# Side-chain swaps in a minibinder against LptE

Our target was the LPS assembly lipoprotein LptE from the Burkholderia cepacia complex.

Target sequence: MTKEGRRFLTRALALAGIAISLSACGFKLRGQQNYVFKQLTIVGAEPSLAIRIKRFVEAGSDTRIVETIEDADAVLRISESRNQSVLARNSKSKNGTVQEYQLDYTMEYALTSADGTLLIAPSAIVLNRGMLYNTKYQAAKELEASLLYSNMQDDAASQIMRRFSTVHSLRPAPTEVQPSIAPLGPPAPPF

Starting binder sequence: SIRERIERYKQQNRRLQQQIQQLIRELFRSGGNDPERRRRIQRLRQQQQQINQQIFRLLLQLP

All the structures and outcomes here were computed, by predicting each complex and assessing its interface, and none was measured.

## Q48M

Let's begin in the binder's second helix, where Q48 only grazed the target's N83, and swap it for methionine. The Q48M variant gained predicted affinity and became the template, our name for the best design so far.

M48 settled against N83. Elsewhere, the binder picked up packing on target residues R82, Q84 and S85, though its R45 lost a hydrogen bond to N83 and its L60 left the target's P122. The flexible, nonpolar methionine probably lay more snugly along this strand than glutamine had.

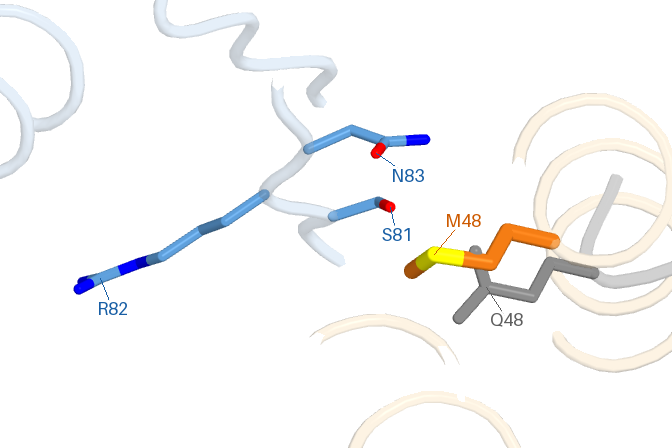
Q48M beside target residues S81, R82 and N83, with the old side chain in gray, the new one in orange and the target's residues in blue. Throughout, dashed lines are the polar contacts of just the one model drawn; some don't hold up in repeat predictions, and the text doesn't count them.

## P63L

The binder's last residue, P63, lightly brushed the target's I69 and R77, and this step made it leucine. Next to the template, the P63L variant was predicted to bind far worse, so proline stayed.

The binder could no longer be placed reliably, which left no new contacts to inspect. Such light contacts hardly explained the loss; perhaps the proline ring had held the chain end in a useful shape.

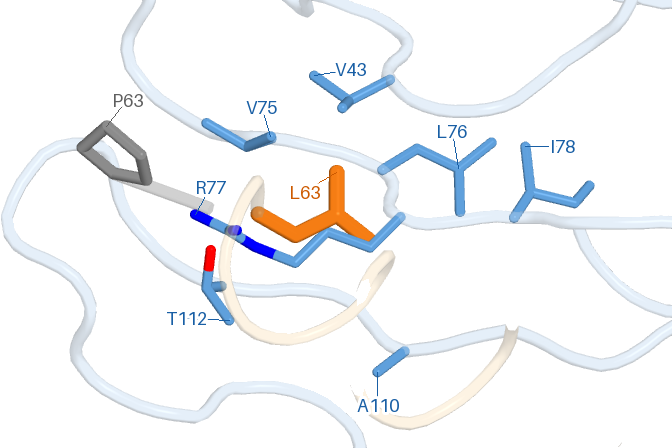
P63L laid onto the template's pose, near target residues including V43, L76, R77 and I78.

## F56W

Back in the second helix, F56 rested on the target's E108, Y109 and P122. What happened with tryptophan there? For mutant F56W, modelled binding was diminished, and the swap was dropped.

W56 kept E108 and Y109, left P122 and reached the target's R77, I78, S79 and A110. Farther away, however, the binder lost packing on target residues R82, S85 and V86. The bigger ring may have nudged the helices out of position, so touching more locally need not mean fitting better overall.

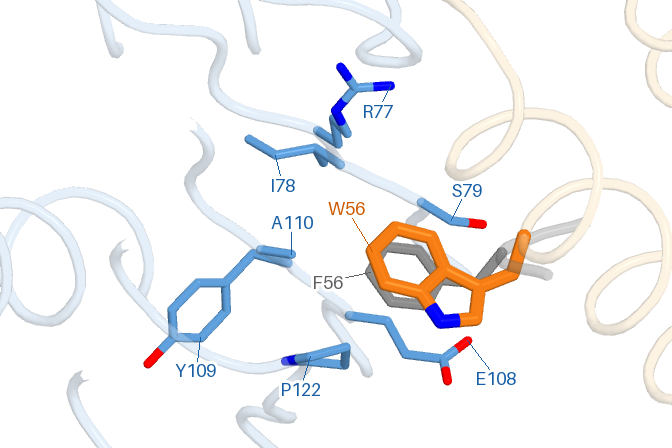
F56W among target residues R77, I78, S79, E108, Y109, A110 and P122.

## L59I and L62Y

Here two swaps came together. The binder's L59, late in the second helix, lay against the target's V43 and G44, and both it and L62, in the binder's tail, made backbone hydrogen bonds to the target's R77. Predicted affinity following L59I and L62Y turned out higher, and the pair joined Q48M in the template.

I59 kept the old contacts and added packing on R77, while Y62 simply retained the backbone bond. The binder's L60 also came against R77, and its F56 left the target's P122. Isoleucine's branching near the backbone may have suited this spot, but the step could not separate the two swaps.

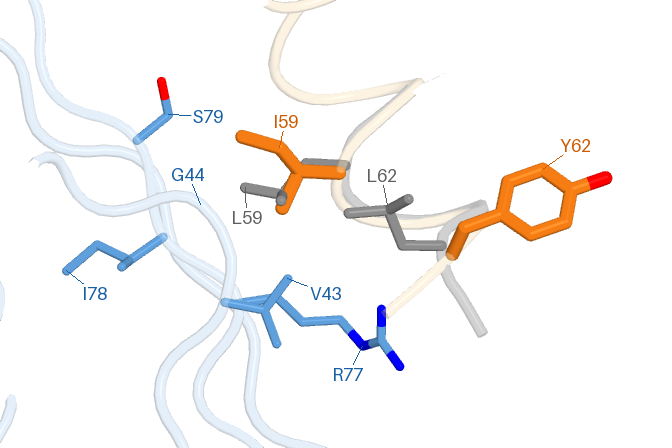
L59I and L62Y with target residues V43, G44, R77, I78 and S79.

## Q50R

Q50, in the binder's second helix, had no lasting contact with the target, and it became arginine. The Q50R variant roughly kept its predicted affinity, and the template stood.

R50 found no partner either, which probably explains why the added charge mattered little. A new hydrogen bond from the binder's F28 backbone to the target's Q99 brought no evident benefit.

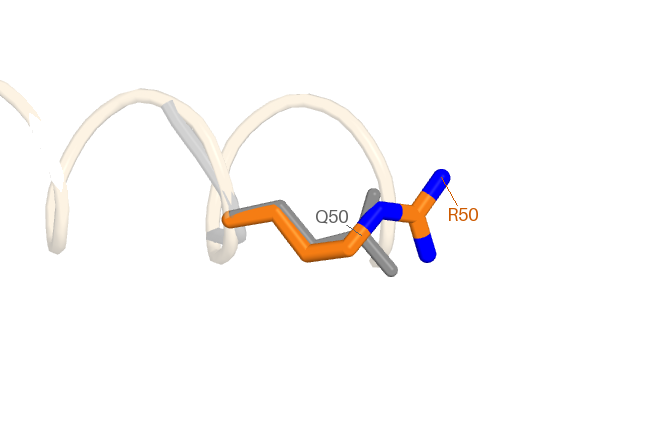
Q50R, with no target residue close enough to be drawn.

## Q53R and Y62L

This step put arginine at Q53, another second-helix position without a steady partner, and returned the binder's Y62, whose backbone bonded to the target's R77, to leucine. Compared with the template, the variant was expected to bind about equally well, and neither swap was kept.

R53 reached the target's L184 and hydrogen-bonded to the backbone of its G185 and P186. L62 held the bond to R77 and leaned on the target's V43. A backbone bond needs no particular side chain, which may be why tyrosine seemed dispensable.

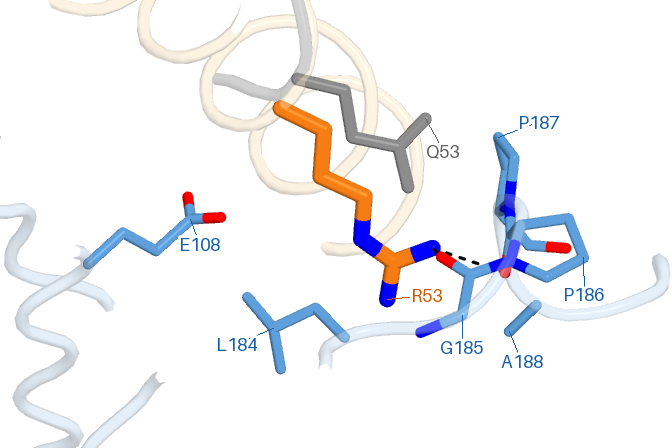
Q53R with target residues E108 and L184 through A188.

## Q50R and Q53R

Next, both of those unengaged binder glutamines, Q50 and Q53, became arginine at once. In the double mutant, computed binding was essentially preserved, and the template did not change.

R50 again had no stable contact, and this time R53 merely skimmed the target's E108. Its earlier reach toward the target's L184 did not recur, so I would read that interaction as incidental.

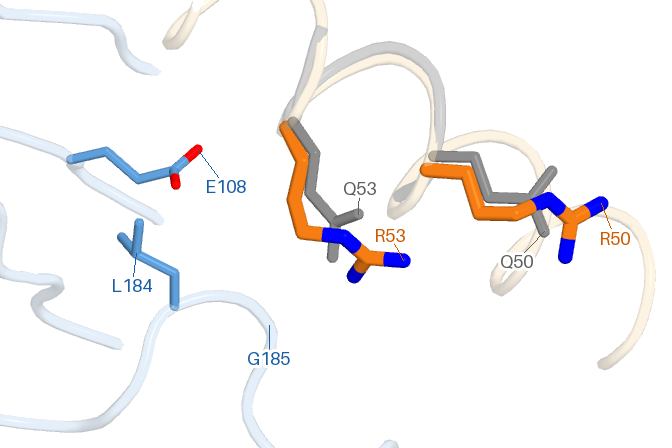
Q53R and Q50R with target residues E108, L184 and G185.

## R45Q

Now consider R45 in the binder's second helix, swapped here for glutamine. It had lain across the target's N83, Q84 and S85, hydrogen-bonded to the Q84 backbone and formed a salt bridge with the target's D104. Predicted affinity after R45Q came out about unchanged, and arginine stayed.

Q45 gave up the salt bridge but kept the backbone bond, and it both touched and hydrogen-bonded to N83. Elsewhere, the binder gained hydrogen bonds to the target's Q84 and V86 and lost one to its S81. The salt bridge was apparently replaceable.

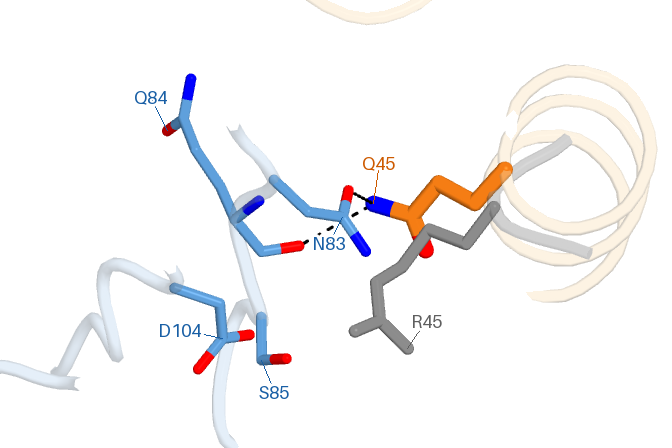
R45Q beside target residues N83, Q84, S85 and D104.

## R45K

The same arginine, with its strand contacts and salt bridge, then became lysine. The R45K variant more or less held its modelled affinity and was not carried forward.

K45 sat against the target's N83 and hydrogen-bonded to its S85 and Q84 backbone, without bridging to D104. Arginine, glutamine and lysine all touched N83 and bonded to that backbone, suggesting that a long hydrogen-bond donor was enough.

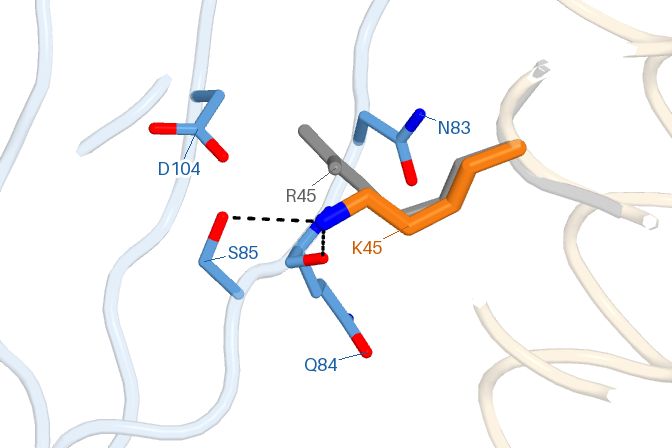
R45K beside target residues N83, Q84, S85 and D104.

## L60K

Near the end of the second helix, L60 nestled against the target's R77 and P122, and this step replaced it with lysine. Set beside the template, the L60K variant was predicted to bind far worse, so leucine remained.

No trustworthy arrangement of the complex emerged. A plausible reading is that lysine removed a compact, greasy contact while bringing positive charge up to the positively charged R77.

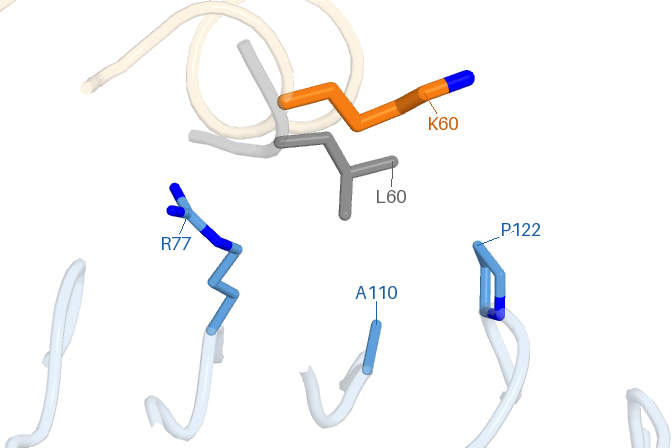
L60K laid onto the template's pose, with target residues R77, A110 and P122.

## P63G

We returned to the binder's terminal proline, which by now rested on the target's I69, this time with glycine. For mutant P63G, predicted binding was diminished, and the template kept proline.

G63 scarcely reached I69. The binder gained contacts with the target's S79 and R77, but its R45 slipped off the target's S85. Since both a larger and a smaller residue had fared worse, proline's rigid shape was probably what counted.

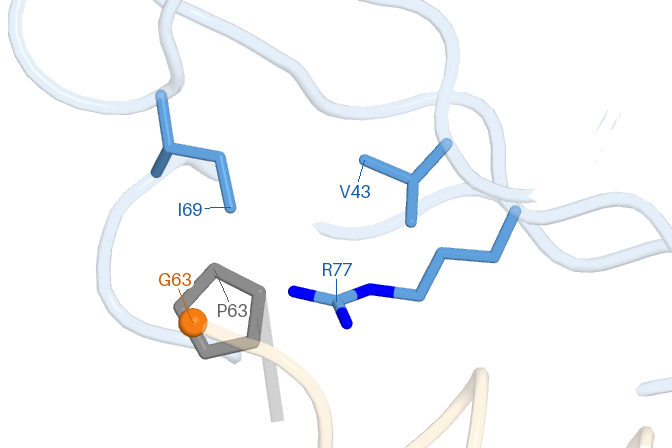
P63G with target residues V43, I69 and R77.

## F28R and R38W

At the other end of the interface, F28 in the first helix sat among the target's V86, Q99, Y101 and Y133, while R38 in the second helix also touched V86. They became arginine and tryptophan, respectively. Computed affinity following these swaps turned out far lower, and both were discarded.

R28 touched and hydrogen-bonded to Y133, and W38 still met V86, but the binder shifted, and its I24 and L27 came away from V86. Putting a charge into this hydrophobic cluster may have broken it up, although the bulky tryptophan could also have been responsible.

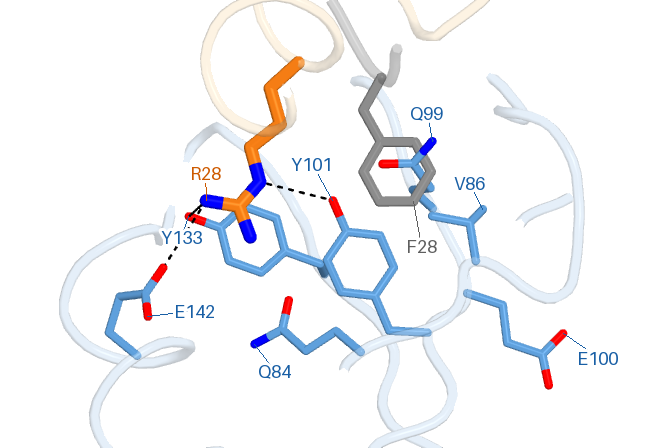
F28R with target residues including V86, Q99, Y101 and Y133.

## Q42R

Q42, in the binder's second helix, lacked any steady hold on the target and was swapped for arginine. The Q42R variant retained about the same expected affinity, leaving the template as it was.

R42 was likewise unengaged, probably lying too far out to matter. The hydrogen bond from the binder's G31 backbone to the target's Q99 disappeared at no apparent cost.

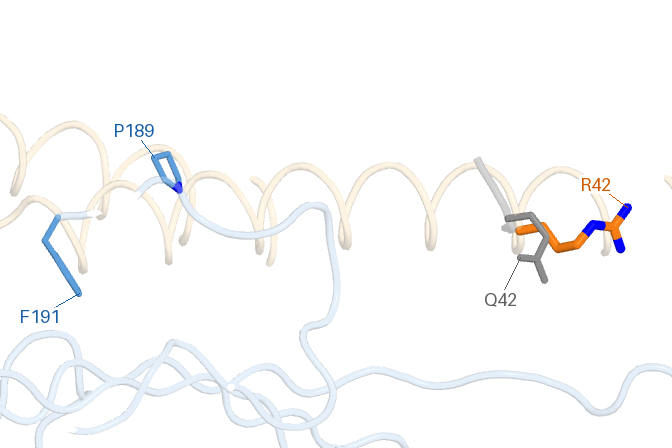
Q42R with target residues P189 and F191.

## Q54R

Farther along that helix, Q54 also had no regular partner, and it too became arginine. Relative to the template, the Q54R variant was modelled to bind about as well, and it was not adopted.

R54 formed no lasting contact. The backbone bond to the target's Q99 passed from the binder's G31 to its F28, which also met the target's E100, seemingly an even trade.

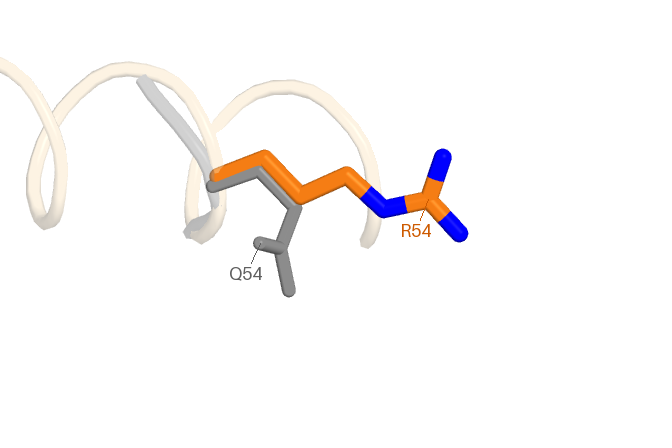
Q54R, with no target residue near enough to be shown.

## F56Y and L60R

This step gave the binder tyrosine at F56, which lay on the target's I78, E108 and Y109, and arginine at L60, which touched the target's R77 and P122. In this mutant, predicted binding was greatly diminished, and neither swap survived.

The binder's placement was too uncertain to read contacts from. The result echoed L60K, so positive charge near R77 was a reasonable suspect, but burying tyrosine's hydroxyl may also have carried a cost.

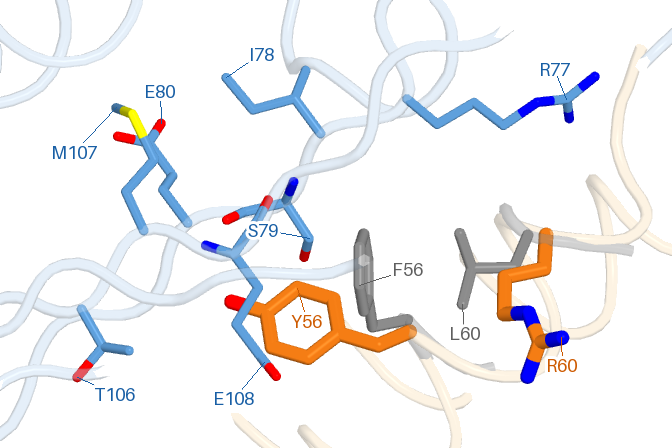
F56Y and L60R laid onto the template's pose, near target residues including R77, I78, S79 and E108.

## What this target wants from a binder

The best design overall carried Q48M, L59I and L62Y. It was predicted to bind far better than the start, with a confidently modelled interface.

Final binder sequence: SIRERIERYKQQNRRLQQQIQQLIRELFRSGGNDPERRRRIQRLRQQMQQINQQIFRLILQYP

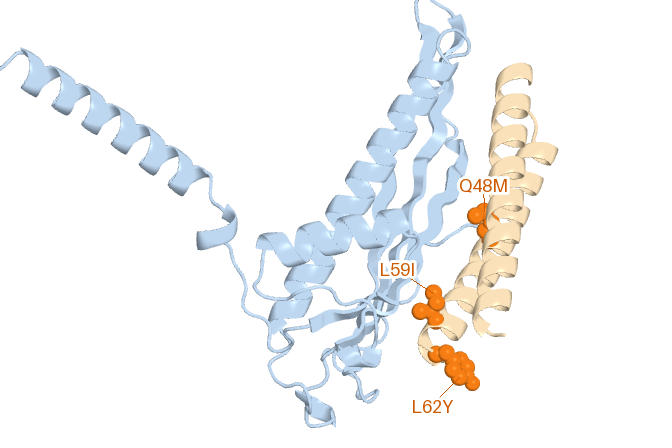
The whole final complex, with the target in pale blue, the binder in pale orange and the side chains that differ from the start as orange spheres.

So what should you take away? The predictions favored nonpolar packing at both ends of the interface. At one end, the binder's I24, L27 and aromatic F28 gathered around the target's V86. At the other, its F56, I59 and L60 covered the target's V43, R77, I78, Y109 and P122, with backbone bonds to R77 and a terminal proline against the target's I69.

In between, they favored methionine at binder position 48, against the target's N83, and accepted each long hydrogen-bond donor tried at 45. Arginines at binder positions 42, 50, 53 and 54 offered no clear gain. The changes they disfavored were enlarging F56 to tryptophan, putting positive charge at 60, replacing P63, and combining F28R with R38W.